User: A cysteine sits among leucines on a helical face of my target, a MalT-like TPR region domain-containing protein from Peronosporaceae.

The target sequence is: MHVTTLGALALCHENLGQHEEAEKYFNDAIGAYNEHCDQAVDSGASMCQASDSDISLLADLNATAAMIHYHFAGNLLAQERWDDAKKVTEIALVLAENSRMPLNELEELQHCVHELWLEME

The starting 90-residue minibinder is: SSSFKKIIKIIAEEEEIDEEEFVELLKALMPEAEKLLKKGGKKEVFELVLMILSALKKYKKAADSSSDSGSEDIIEDIIDELIDILRSFL

In silico complex, binder last:
Amino acid sequence: MHVTTLGALALCHENLGQHEEAEKYFNDAIGAYNEHCDQAVDSGASMCQASDSDISLLADLNATAAMIHYHFAGNLLAQERWDDAKKVTEIALVLAENSRMPLNELEELQHCVHELWLEME
Amino acid sequence: SSSFKKIIKIIAEEEEIDEEEFVELLKALMPEAEKLLKKGGKKEVFELVLMILSALKKYKKAADSSSDSGSEDIIEDIIDELIDILRSFL
Repeated sequence: MHVTTLGALALCHENLGQHEEAEKYFNDAIGAYNEHCDQAVDSGASMCQASDSDISLLADLNATAAMIHYHFAGNLLAQERWDDAKKVTEIALVLAENSRMPLNELEELQHCVHELWLEME
Repeated sequence: SSSFKKIIKIIAEEEEIDEEEFVELLKALMPEAEKLLKKGGKKEVFELVLMILSALKKYKKAADSSSDSGSEDIIEDIIDELIDILRSFL
């Protein structure tokens, strides 16, 4: 699984000002995450069969995916794609709420998203 | 590694770092970052890169205030090295 590596590459390209290349890696990272989630649903048909370690691993991945979506929203804002950026921030908050992210980190992300929304107005 | 975290803490907490000291700190940071990236778990890669990029943003902000154009070359070189390392994981 290379969701984190693709997300990190997206961040690097965004910091070089290479918004289109960064967007490619953001989409690749999100695609890899979604593919992992689809496989987890297909193989884990029953909640009774899911182990605590499987639930914990998915919750950790959701925290990373939340941060990837937040940074992707910043990339979309830099490209003046306001509607797409807003949709991505909403996904980031849902993922963070369904993660093992500590409460202080969740509250920080909520504040950061709110600041992005103000920039969209 | 404790060396990586010490360097990141210095960069994050110092209110003013001269350019030569900052470059030396960044040069010391990259070998430690590479060790952690090669050794660390998949979860840690994203967080590690975020910490490095945050340190570079602080340096860029300080350099822009002094109108120093040389800092952009250093920042780009470091990010290019990160990209090379990360692509080797794919």

Reply: Every structure and binding outcome here is computed, not measured. Mutations are always in the binder, and each variant is built on and compared with the reference, the best design so far.

User: Binder K42 makes a backbone hydrogen bond to target T4, and F46 rests against target T4, G7, L11, T64, M67 and I68. Do K42Y and F46Y leave predicted affinity intact?

Reply: Yes, predicted affinity is about the same, and the starting design stays the reference. Y42 now lies against target H2, while Y46 covers T4, G7, A8 and L11. Keeping an aromatic ring at 46 probably preserves enough of the packing.

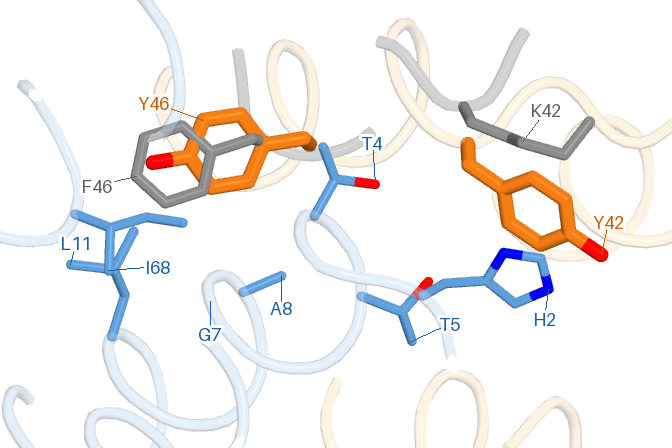
F46Y and K42Y near target H2, T4, A8 and L11, with old side chains gray, new ones orange and target residues blue. Only one of the repeated predictions is pictured each time, with dashes for its possible hydrogen bonds; the text counts only contacts that most of the models share.

User: Binder V45 grazes target T4, T5 and A8, beside the patch F46 covers. What happens to binding with V45N and F46S?

Reply: It is predicted to fall sharply, and no reliable bound arrangement emerges. Polar side chains probably cover this largely nonpolar patch poorly, though either mutation could be responsible.

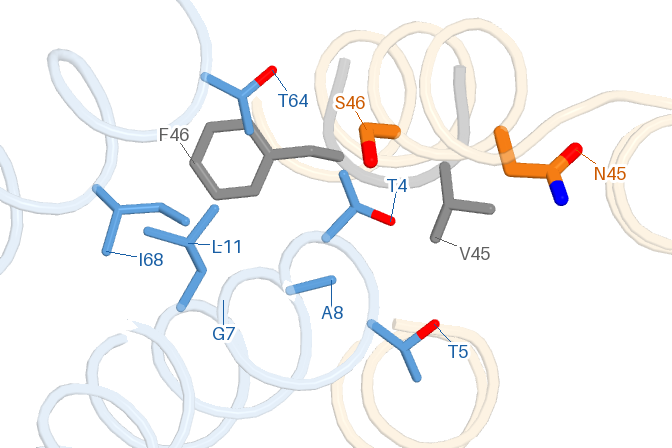
F46S and V45N, overlaid on the reference pose, near target T4, A8, L11 and I68.

User: Binder I83 touches target L9, C12 and H13, and L86 touches T5, A8 and L9. How do I83M and L86R, with F46L replacing the ring, alter recognition?

Reply: Predicted recognition worsens greatly, leaving the binder's placement uncertain. Arginine at 86 would bring a charge against nonpolar side chains, a plausible cause that cannot be separated from the other changes.

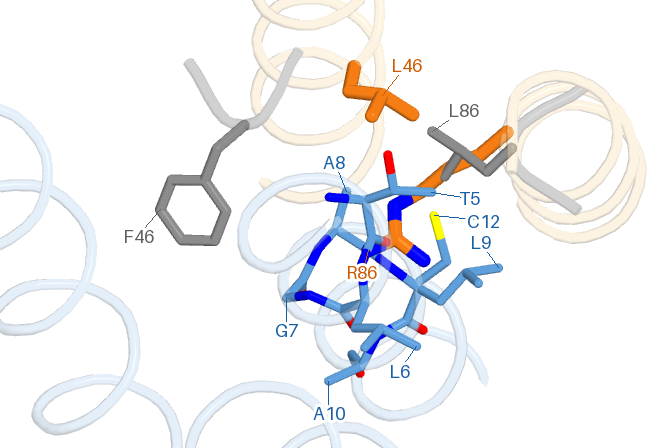
F46L and L86R, overlaid on the reference pose, near target T5, G7, A8 and L9.

User: Next to L86, binder R87 touches target L9 and hydrogen-bonds to Y25. Describe how the variant with L86K and R87W binds compared with the reference.

Reply: It is expected to bind far more weakly, with no dependable model of the complex. Lysine may bury a charge, and tryptophan may be unable to reproduce arginine's hydrogen bond.

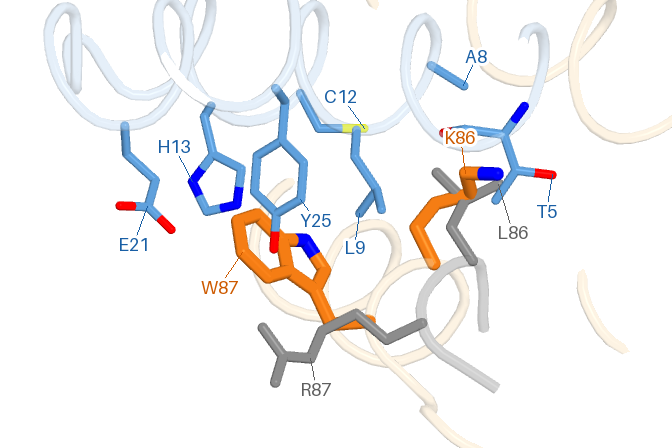
R87W and L86K, overlaid on the reference pose, near target A8, L9 and Y25.

User: Binder L50 meets target L11 and H71, L82 meets target C12, and F89 meets target T5. True or false: with L50P, L82V and F89Y, the binder holds less tightly than the reference.

Reply: True, it is predicted to bind less tightly. P50 keeps target L11 but loses H71, V82 still reaches C12, and Y89 only brushes T5. Binder K42 trades its hydrogen bond for contact with target M1, and F46 loses target T64. Proline may distort the binder's third helix, although its effect is not isolated.

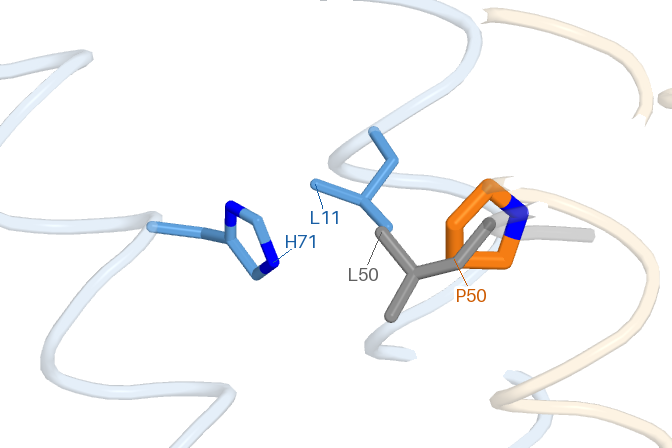
L50P beside target L11 and H71.

User: Binder K57 just reaches target N15, while L86 sits against target T5, A8 and L9. Do K57H and L86W leave affinity intact?

Reply: No, predicted affinity drops steeply, and the new contacts cannot be assigned with confidence. Tryptophan is hydrophobic but may be too bulky for this spot; K57H could also contribute.

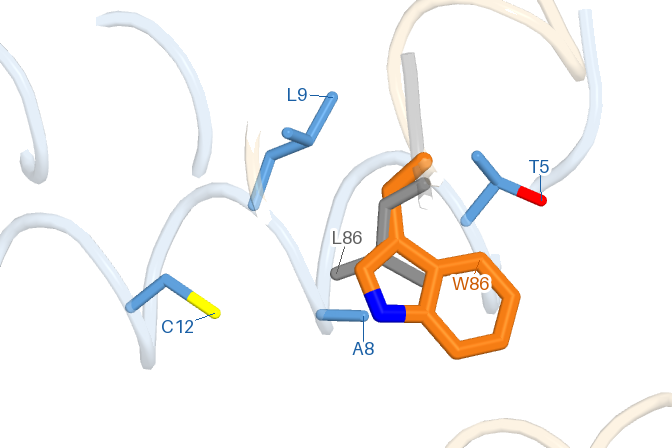
L86W beside target T5, A8, L9 and C12.

User: Binder I79 lies against target C12, N15 and L16. What happens to binding when I79R accompanies F46Y, at the ring covering target G7 and L11?

Reply: It is predicted to go down a long way, with no trustworthy bound structure. Since F46Y is tolerated alongside K42Y, suspicion falls on I79R, which puts a charge where a nonpolar side chain packs.

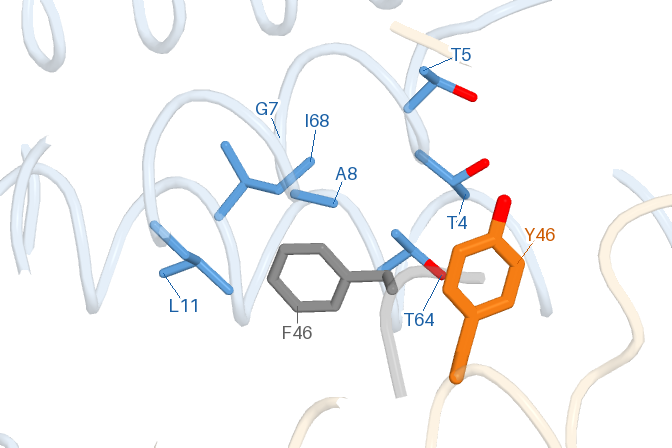
F46Y, overlaid on the reference pose, near target T4, G7, L11 and I68.

User: Binder K42 bonds to target T4, K43 forms a salt bridge with target D60, and V49 touches target A8. How do K42Y, K43I and V49M alter recognition?

Reply: Modelled recognition becomes much worse. Y42 keeps the backbone bond and leans on target T4, M49 still touches A8, and I43 only skims T4, D60 and T64. Losing the salt bridge may hurt, as may fitting a longer side chain against the target's alanine.

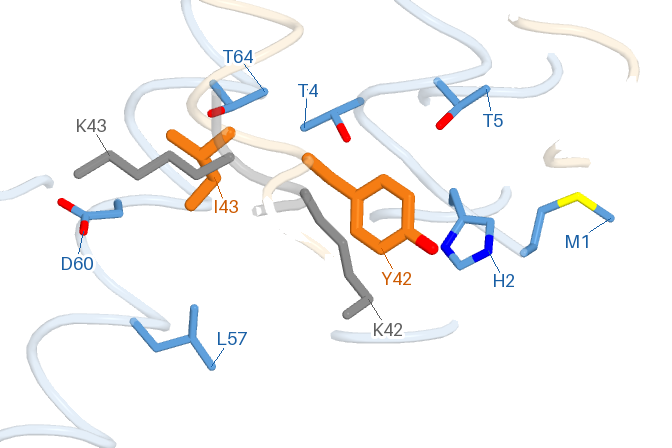
K42Y and K43I near target T4, D60 and T64.

User: Binder I79 contacts target C12, N15 and L16, and R87 contacts target L9 and Y25. Describe binding with I79L and R87H compared with the reference.

Reply: This variant is predicted to bind more tightly and becomes the reference, so both mutations carry forward. L79 touches the same residues, and H87 keeps both the contact with target L9 and the hydrogen bond to Y25. The contacts alone do not explain the gain; a subtly better fit is possible.

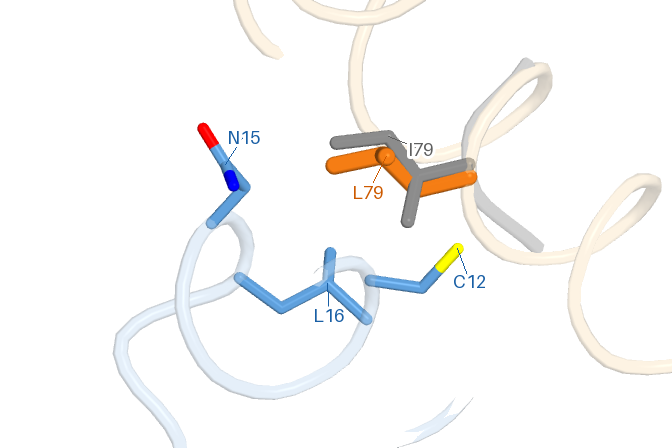
I79L beside target C12, N15 and L16.

User: Binder L90, at the chain's end, now touches target H2, T5 and L6, near where L86 meets T5, A8 and L9. True or false: L86N with L90M binds less tightly than the reference.

Reply: True, and by a wide predicted margin, with no convincing placement of the binder. Asparagine is close to leucine in size but polar, which suggests that 86 needs nonpolar character, though L90M may share the blame.

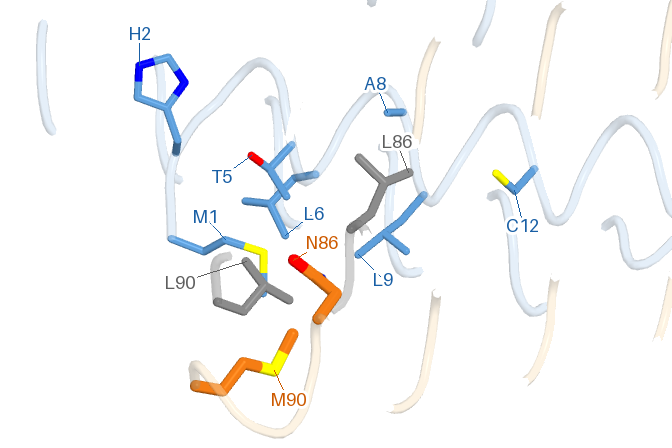
L90M and L86N near target H2, T5, L6, A8 and L9.

User: Binder L53 rests on target L11 and N15, while F46 and L86 hold their usual patches. Do F46S, L53Q and L86I leave affinity intact?

Reply: No, computed affinity drops heavily, and the bound arrangement is unresolved. Serine and glutamine would both strip hydrophobic cover from target L11. With those present, little can be said about isoleucine at 86.

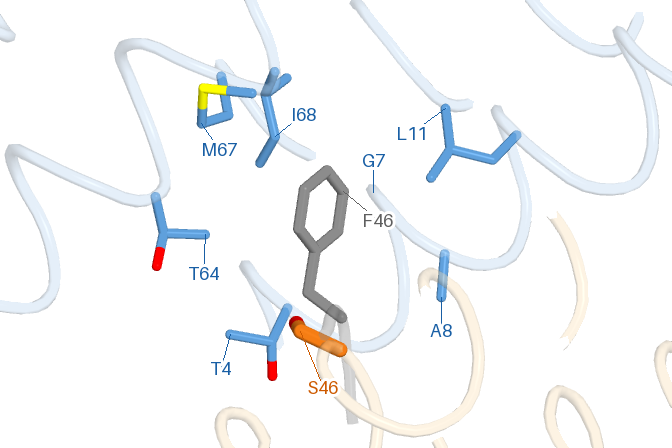
F46S, overlaid on the reference pose, near target G7, L11, M67 and I68.

User: Binder L50 touches target L11, L53 touches L11 and N15, and E76 touches target L16. What happens to binding with L50M, L53V and E76L?

Reply: It is predicted to stay about level, so the reference is unchanged. M50 keeps target L11 and adds M67, V53 retains only N15, and L76 scarcely reaches L16. Binder V49 also gains target L11, so small gains and losses may cancel.

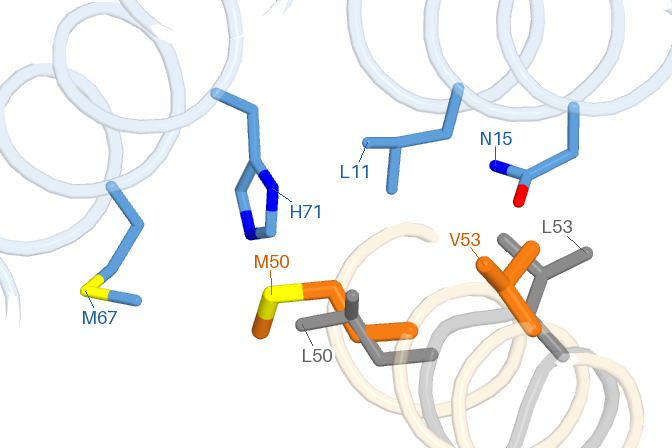
L50M and L53V near target L11, N15, M67 and H71.

User: Binder L86 and L90 share target T5 and cover its neighbours from H2 to L9. How do L86F and L90H alter recognition?

Reply: Recognition worsens markedly in the prediction. F86 still meets target T5, A8 and L9, but H90 leaves H2, T5 and L6 for M1, while binder K42 picks up target H2. The lost leucine packing at 90 may matter, and the ring at 86 may fit poorly despite keeping its neighbours.

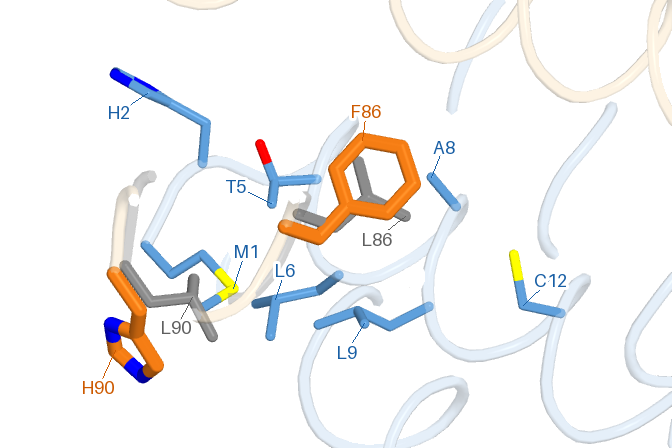
L86F and L90H near target M1, H2, T5, L6 and L9.

User: Binder K42 has its backbone bond to target T4, and L82 touches target C12. Describe binding with K42E and L82T compared with the reference.

Reply: It is predicted to be far weaker. Neither new residue keeps a stable contact with the target. Threonine may be too short and polar to replace leucine. Glutamate has the same backbone as lysine, so the lost bond suggests a local shift, perhaps from the reversed charge.

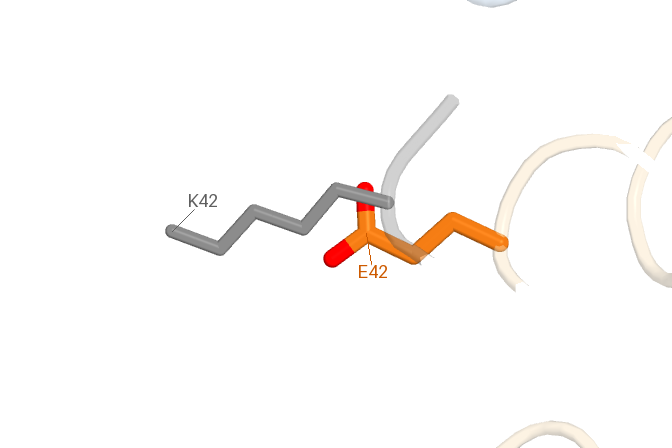
K42E, with the reference binder overlaid on the variant's pose and no target residue close enough to draw.

User: Binder E19 has no lasting target contact, whereas K42 bonds to target T4 and F46 bridges the target helices bearing L11 and I68. True or false: with E19D, K42Y and F46V, binding is less tight than in the reference.

Reply: True, modelled binding is much less tight. D19 stays out of the interface, Y42 touches target M1 and T4 and hydrogen-bonds to the M1 backbone, and binder V49 gains target L11. V46, however, merely grazes target T4. Losing the ring's broad coverage is the likeliest cause.

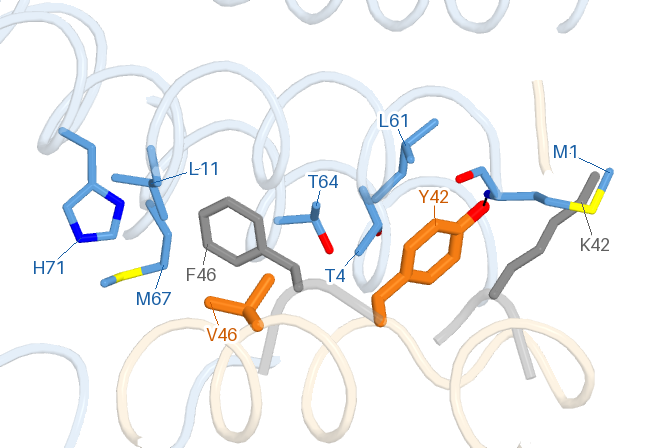
F46V and K42Y near target M1, T4, L11, T64 and M67.

User: Binder L53 meets target L11 and N15, L82 meets target C12, and F89 now only brushes target T5. Do L53I, L82M and F89I leave affinity intact?

Reply: Predicted affinity actually increases, and this variant becomes the reference with all three mutations. I53 keeps the same partners, M82 touches target C12 only lightly, and I89 settles against T5. Closer packing at 89 may help, but no mutation can be credited alone.

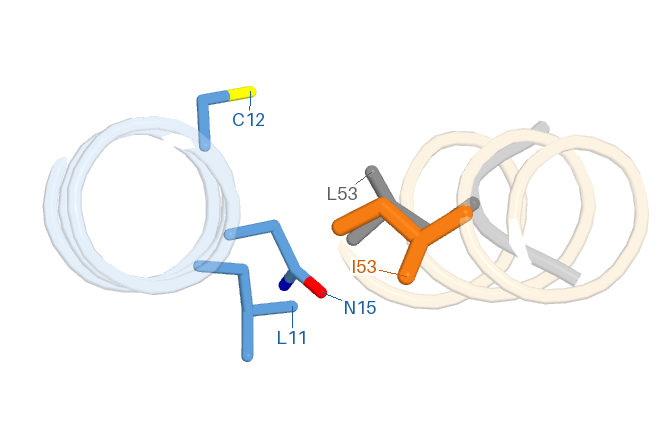
L53I beside target L11, C12 and N15.

User: Binder L79 covers target C12, N15 and L16, with M82 at the edge of C12. What happens to binding with L79R and M82K?

Reply: It is expected to fall sharply, and no credible complex emerges. Charged side chains probably suit the surface around target C12 and L16 poorly, consistent with the earlier variant carrying arginine at 79.

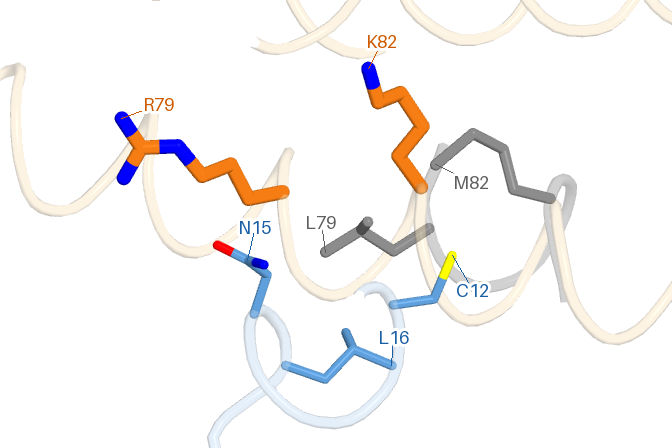
L79R and M82K, overlaid on the reference pose, near target C12, N15 and L16.

User: Which design comes out best overall?

Reply: The one carrying L53I, I79L, L82M, R87H and F89I. It is predicted to bind better than the start, and its interface is modelled with confidence.

Its sequence is: SSSFKKIIKIIAEEEEIDEEEFVELLKALMPEAEKLLKKGGKKEVFELVLMIISALKKYKKAADSSSDSGSEDIIEDILDEMIDILHSIL

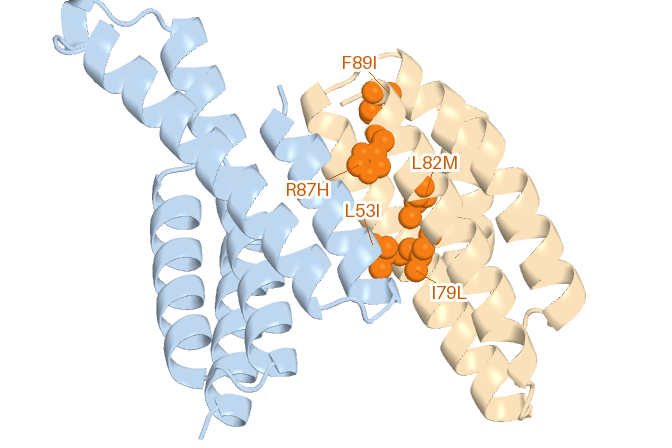
The final complex, with the target pale blue, the binder pale orange and side chains that differ from the start as orange spheres.

User: What does this target want from a binder?

Reply: The predictions favor a mostly nonpolar face formed by the binder's third and fourth helices. On the third, they favor an aromatic ring at 46, where phenylalanine spans target T4, G7, L11, M67 and I68. Aliphatic side chains at 49, 50 and 53 surround target L11, and K42 adds a backbone bond to T4.

On the fourth helix and the tail, they favor medium-sized hydrophobic residues: L79 and I83 around target C12, L86 against T5, A8 and L9, and I89 and L90 near T5. Histidine suits 87 beside target L9, although its bond to Y25 is absent from the final model. Every variant replacing L86 fares far worse, though always with other mutations present.

The predictions argue against small side chains at 46, charge at 79, polar residues at 82, and charged, polar or bulky ones at 86. Proline at 50, glutamate at 42 and replacing K43 or L90 also look risky. These are inferences from combined mutations, and the predicted gains come from mostly conservative swaps that keep the nonpolar face whole.